# Designing a nanobody against a Dam-replacing protein HTH domain

The target is a Dam-replacing protein HTH domain-containing protein from Eubacteriales.

Target sequence: MSTLNRNTWIEDVFDCLIKIEGAIFSLDDVYQFETHLSKLHPNNRNVKAKIRQQLQFLRDDGKLEFVNDYGTYRKLF

Starting nanobody, numbered sequentially along the chain: QVQLVESGGGLVQAGGSLRLSCAASGRTDRIIVMGWFRQAPGKERDIVAAIPVRSGSTYYADSVKGRFTISRDNAKNTVYLQMNSLKPEDTAVYYCNAILLGASGNSVSDSWGQGTQVTVSS

The two are predicted to dock like this:
């Protein structure tokens, strides 16, 4: 039961980013994990929107920066 | 909060090996990733290796693949970096890092160790 409270979107998205090669990545690179993330969060009805939200949270927390407003990011970790 | 204490650094000849340890204490239940970074004089701090605590799917910088191995002992909340075939360019201060999940699940933060010097002589 406690694992349900731990299985958060930001942790799952961050784990995906660790697997992406290179410091620069695109939104499409992260979308390659859509099926994986959907299985982890079966009640979510818009996985792509949730991914974008988590990338914003990670930017706010200093883990990445937006290279542009059109889906290009730089890892700061 | 989380405290990180590194050990195992030192001076070693090229081709040698070292094993770094990082013991985590405090609120370790919030840790989602542990890893190692390094900073050589005049350079930015760079990732060396990382291990997510849930998946265990290790990540390595290209410069250390095949030579370094990250591992984690869950019972001790300790991460290790086994460094083999050391080169002079591996000379740096090595930092343990933990990434912590915020209470609401909408944020992450870092905890850093104090660093341990690794010097590889030719």
């Amino acid at each position: 039961m406690s694992t349900l409270n731990r299985n958060t979107w930001i942790e799952d998205v961050f784990d995906c980013l660790i697997k992406i090669e290179g410091a620069i990545f695109s939104l499409d690179d992260v979308y390659q994990f859509e099926t994986h993330l959907s299985k982890l969060h079966p009640n979510n009805r818009n996985v792509k929107a949730k991914i974008r939200q988590q990338l914003q949270f990670l930017r706010d927390d200093g883990k990445l920066e937006f290279v542009n407003d059109y889906g290009t990011y730089r890892k700061l970790f | 909060q989380v405290q990180l204490v590194e050990s195992g650094g030192g001076l070693v000849q090229a081709g040698g090996s070292l094993r770094l340890s990082c013991a985590a204490s405090g609120r370790t239940d919030r840790i989602i990733v542990m890893g190692w970074f390094r900073q050589a004089p005049g350079k930015e701090r760079d990732i060396v290796a990382a291990i997510p605590v849930r998946s265990g799917s290790t990540y390595y910088a290209d410069s250390v693949k095949g030579r370094f191995t990250i591992s984690r002992d869950n019972a001790k909340n300790t991460v290790y970096l086994q460094m083999n075939s050391l080169k002079p360019e591996d000379t740096a201060v090595y930092y343990c890092n933990a990434i912590l999940l915020g209470a609401s699940g909408n944020s992450v933060s870092d905890s850093w160790g104090q660093g341990t010097q690794v010097t590889v002589s030719s």

All structures and outcomes here are predictions from a structural model, plausible but untested by experiment.

## Mutant 1

Suppose someone swaps in V33->L and L101->Y on the binder. Would that be an upgrade for binding? No, a predicted downgrade. V33 in CDR1 rests against target F14 and I18, while L101 in CDR3 grazes target R6, T8 and I10. With both enlarged, the model cannot place the binder reliably. Crowding is plausible, but neither change can be singled out. The starting nanobody remains the working design.

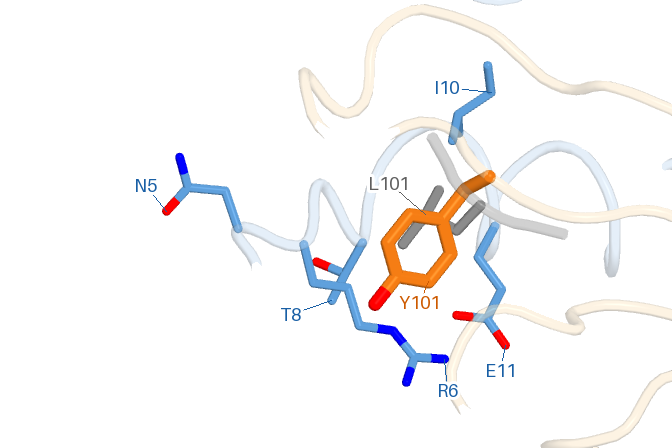
L101->Y near target R6, T8 and I10, with the old side chain gray, the new one orange and target residues blue. Each close-up shows one of several predicted models, with close polar atoms joined by dashes; a bond that most other predictions lack is treated as absent in the text.

## Mutant 2

What do P52->A and Y59->F, both in CDR2, do to affinity? They raise predicted affinity greatly. A52 only brushes target D15 and I18, as the proline does. The ring at 59 trades target I18 for G22 and K75. Elsewhere, binder V108 gains target L58, binder D62 moves away from the like-charged target E21, and binder I31 loses its backbone hydrogen bond to target R6. This suggests that the binder settles a little differently. Both changes enter the working design.

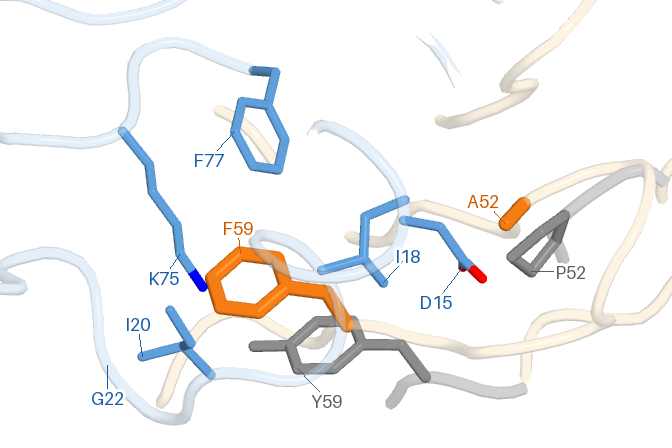
P52->A and Y59->F with target D15, I18, G22 and K75.

## Mutant 3

Is there any binding benefit from N106->K? No benefit and no harm are predicted. Both side chains at this CDR3 position lie against target F57. Lysine's carbon chain probably covers the ring as well as asparagine does, and its charge finds no partner. The working design keeps N106.

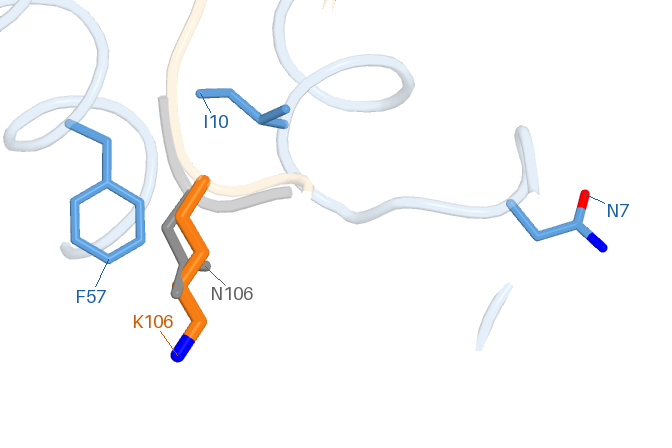
N106->K beside target N7, I10 and F57.

## Mutant 4

True or false: R54->K in CDR2 makes the nanobody a weaker binder. False; its predicted binding barely shifts. Arginine forms salt bridges with target E11 and D12. Lysine keeps the bridge to E11 and adds a hydrogen bond to target N7, while binder V108 slips off target I10. Either positive side chain seems to suit this acidic patch. R54 stays.

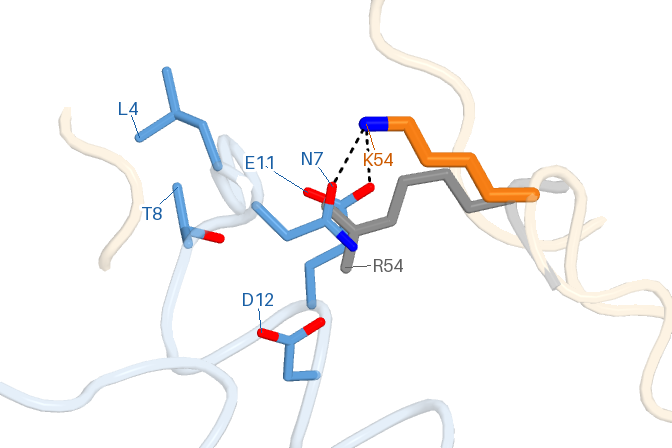
R54->K with target N7, E11 and D12.

## Mutant 5

Is the S107->D mutant going to bind the target worse? Yes, far worse in the model. The CDR3 serine sits lightly by target I10 and D61, whereas aspartate holds no stable contact. Its binder neighbors suffer too: N106 loses target F57 and V108 loses target L58, although F59 picks up target A23. Repulsion from D61 may be displacing the loop. S107 stays.

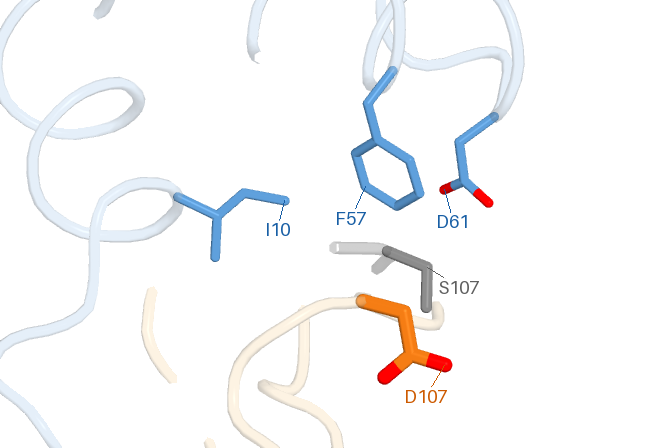
S107->D near target I10, F57 and D61.

## Mutant 6

Does F59->Y cost us anything in binding? No, it brings a predicted gain and joins the working design. The restored tyrosine keeps the contact with target K75 and gives up G22. Its hydroxyl may suit the polar surroundings of a lysine, though no hydrogen bond appears.

The working design now differs from the start only by P52->A, so that change accounts for the large gain in mutant 2. Alanine's slight contacts do not explain this; removing proline's backbone constraint may let CDR2 fit better.

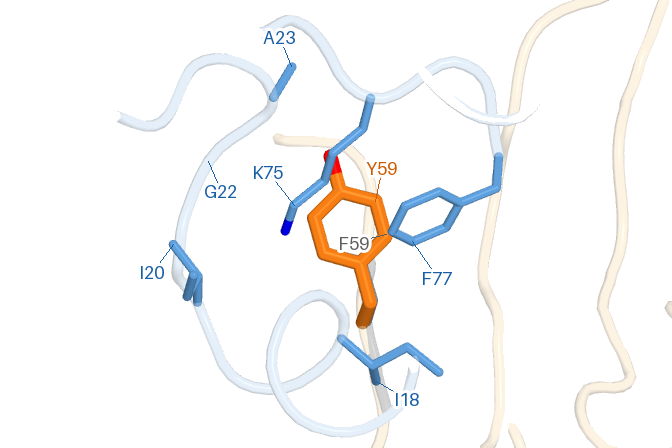
F59->Y with target I18, G22 and K75.

## Mutant 7

Suppose someone swaps in L100->S. Would that be an upgrade? No, the prediction is more of a wash. Neither side chain at this CDR3 position stays in touch with the target, which probably explains why a hydrophobic residue and a small polar one do equally well. The working design keeps L100.

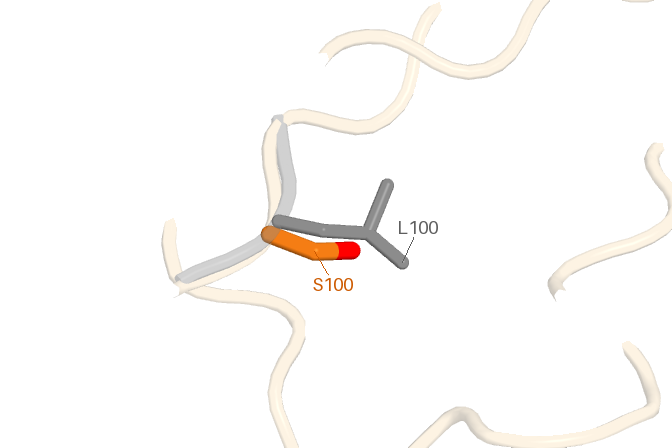
L100->S, with no target residue close enough to draw.

## Mutant 8

What does T58->S do to affinity? Nothing meaningful; predicted affinity holds steady. Both residues at this CDR2 position just skim target I18, so threonine's extra methyl group seems to contribute little. Binder I31 regains its backbone hydrogen bond to target R6 without a clear payoff. T58 stays.

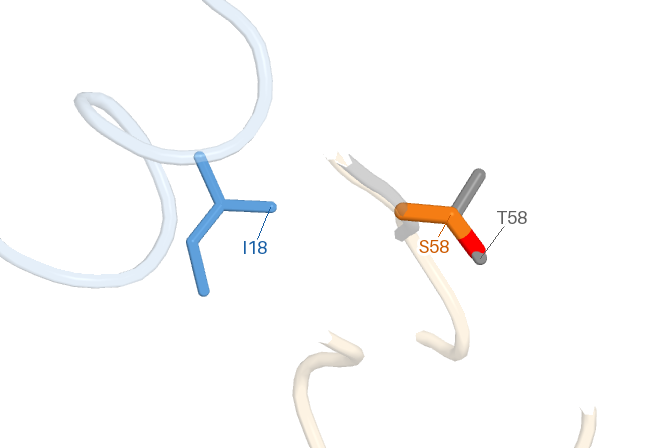
T58->S beside target I18.

## Mutant 9

Any binding benefit from G105->T? The model sees neither benefit nor harm. Glycine in CDR3 hardly reaches target T8 and I10, while threonine settles against T8. The added contact may be too small to matter, or offset by lost backbone freedom. G105 stays.

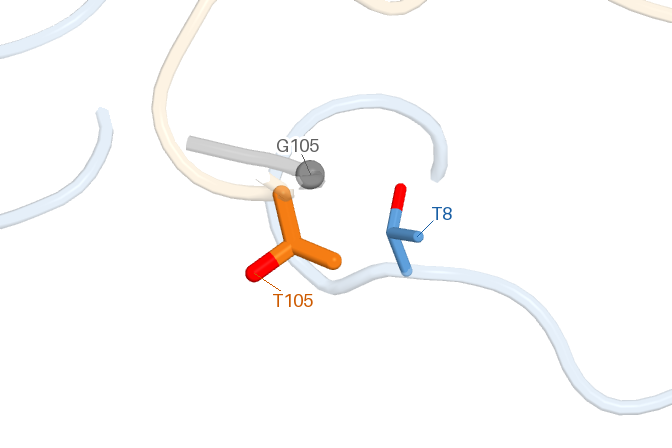
G105->T beside target T8.

## Mutant 10

True or false: combining R54->K with V108->R weakens binding. True, predicted binding is far weaker, and no dependable bound arrangement emerges. In the working design, R54 engages target R6, E11 and D12. V108 in CDR3 nestles among target I10, L58, D61 and K63, with a backbone hydrogen bond to D61. Since K54 is tolerated in mutant 4, suspicion falls on the long, charged R108, but this pair cannot settle the matter. Neither change is kept.

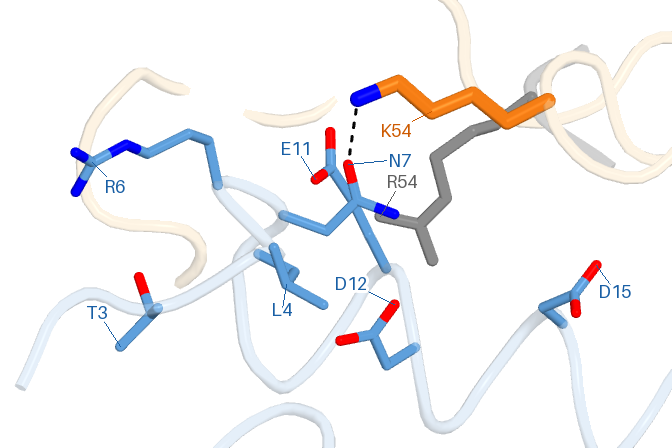
R54->K with target R6, N7, E11, D12 and D15.

## Mutant 11

Is the mutant with R54->K and G105->V going to bind worse? Yes, it is predicted to. Lysine bonds to target N7 and forms a salt bridge with E11, but gives up arginine's links to D12 and the R6 backbone. Binder D29 also loses its backbone hydrogen bond to R6. V105, like glycine, only grazes target T8 and I10.

K54 and the similarly shaped T105 are each harmless alone, so the cause could be valine, the combination, or a greater need for arginine in the current design. Both changes are dropped.

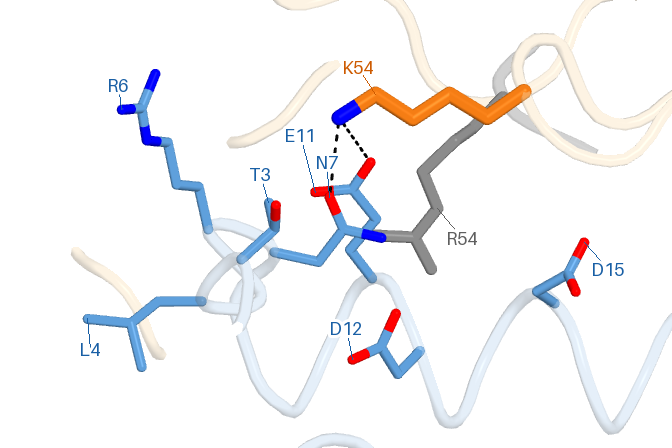
R54->K near target L4, R6, N7, E11 and D12.

## Mutant 12

Do I32->H and L101->D cost us anything? Yes, a great deal of predicted binding is lost, and the model finds no convincing way to seat the binder. I32 in CDR1 leans on target E11, and L101 lightly touches target R6, T8, I10 and E11. Aspartate might repel E11, or histidine might fit poorly against it; their effects cannot be separated here. The working design keeps I32 and L101.

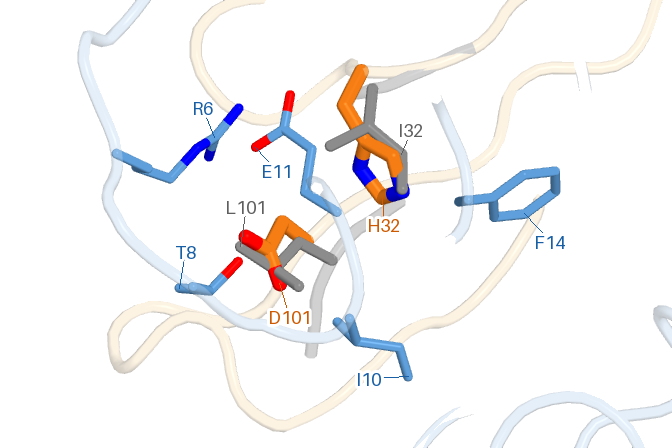
I32->H and L101->D laid onto the working design's pose, with target R6, T8, I10, E11 and F14.

## Mutant 13

Suppose someone swaps in D110->S in CDR3. Would that be an upgrade? Yes, a predicted upgrade. Aspartate forms a salt bridge with target K63, and serine replaces it with a hydrogen bond. That exchange alone does not explain the gain. One possibility is that a neutral hydroxyl satisfies the lysine while costing less to pull out of water. S110 enters the working design.

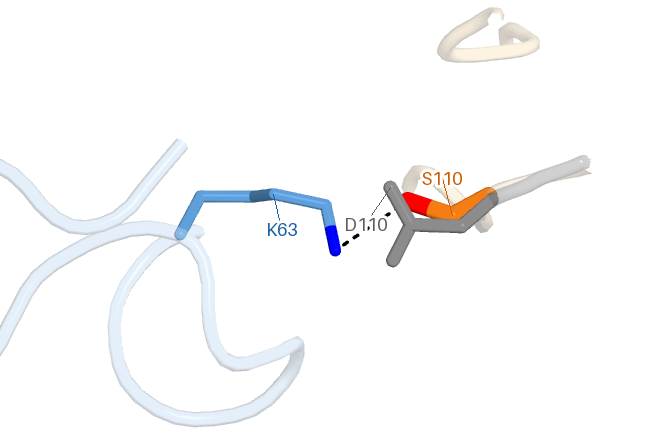
D110->S beside target K63.

## Mutant 14

What does R30->L do to affinity? Very little, according to the model. Arginine in CDR1 lies against target L4, whereas leucine leaves L4 and only brushes target R6. Neither the charge nor that contact near the target's N-terminus appears important. R30 stays.

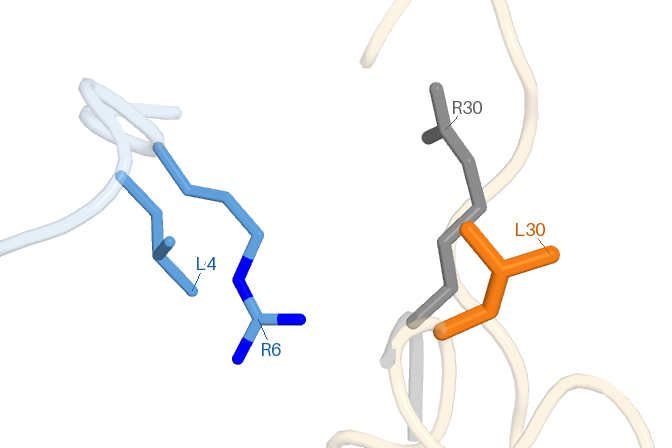
R30->L with target L4 and R6.

## Mutant 15

Any binding benefit from D29->E? None is expected, and no harm either. This CDR1 position keeps its backbone hydrogen bond to target R6, which fits with side-chain length mattering little. Binder L101 gains contact with target L4, to no clear effect. D29 stays.

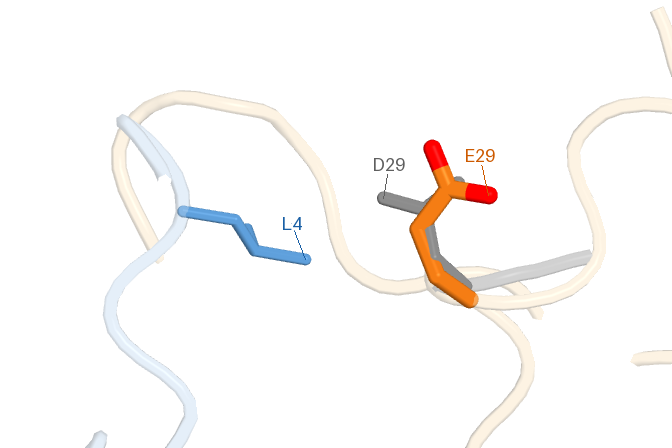
D29->E near target L4.

## Mutant 16

True or false: V108->R on its own makes the nanobody a weaker binder. True, it becomes far weaker in the prediction. Valine fits against target I10, D61 and K63 while hydrogen bonding to D61 through the backbone. With arginine, the binder again has no reliable placement. This change is therefore damaging by itself and could account for mutant 10. The site probably lacks room for a long side chain, and K63 may repel the positive charge. V108 stays.

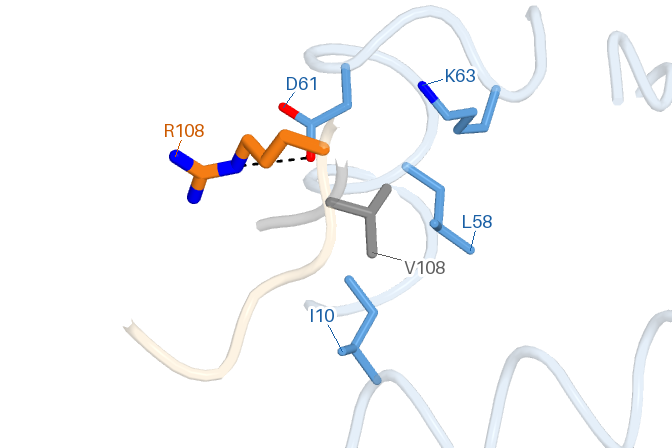
V108->R among target I10, L58, D61 and K63.

## Mutant 17

Is the Y59->E mutant going to bind worse? Yes, modelled binding falls. Where tyrosine rests against target K75, glutamate forms a salt bridge with it and also touches target F77. However, binder R54 loses its packing on target E11 and its bridge to D12, and binder D29 loses its bond to target R6. New contacts from binder R54 to target N7 and binder V108 to target L58 do not compensate. An aromatic ring here may help hold the rest of the binder in position. Y59 stays.

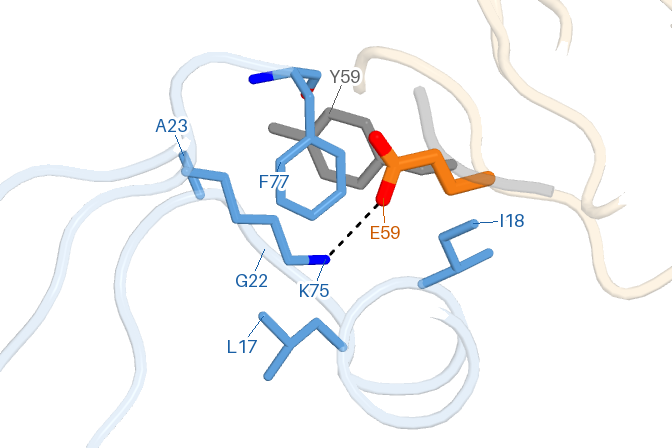
Y59->E with target I18, G22, K75 and F77.

## What the target wants from a binder

The best design is mutant 13, which carries P52->A and D110->S. It is predicted to bind far better than the start, with a confidently modelled interface.

Final sequence: QVQLVESGGGLVQAGGSLRLSCAASGRTDRIIVMGWFRQAPGKERDIVAAIAVRSGSTYYADSVKGRFTISRDNAKNTVYLQMNSLKPEDTAVYYCNAILLGASGNSVSSSWGQGTQVTVSS

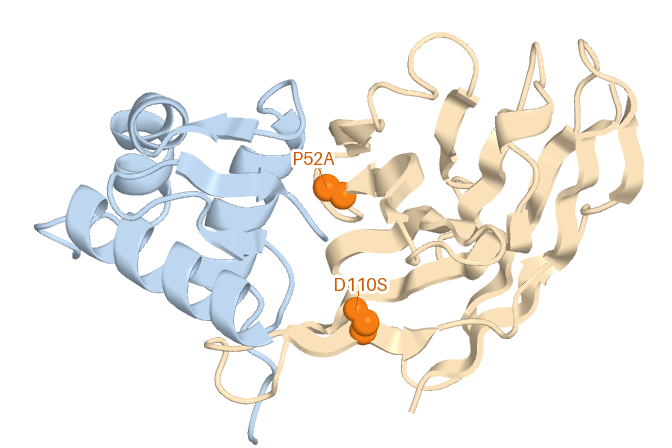
The final complex, with the target pale blue, the binder pale orange and the side chains that differ from the start as orange spheres.

The predictions favor a compact hydrophobic residue at binder position 108, against target I10, D61 and K63, flanked by serines at 107 and 110. In CDR2 they favor alanine over proline at 52 and tyrosine at 59, against target K75. Position 54 suits a positive side chain, with arginine the safer choice, reaching target E11, D12 and D15.

Hydrophobic packing supports these positions in the model: binder V33 and I99 cover target F14, V33 also meets target I18, and binder framework residues F37 and I47 meet target F77. Binder K65 pairs with target E21. Positions 29, 30, 58, 100, 105 and 106 each tolerate the single change tried.

The predictions argue most strongly against arginine at 108, aspartate at 107 and the pairing of H32 with D101. Glutamate at 59, L33 with Y101, and K54 with V105 are also disfavored. A salt bridge is no guarantee of better predicted binding here: facing both target K63 and K75, an uncharged side chain does better than an acidic one.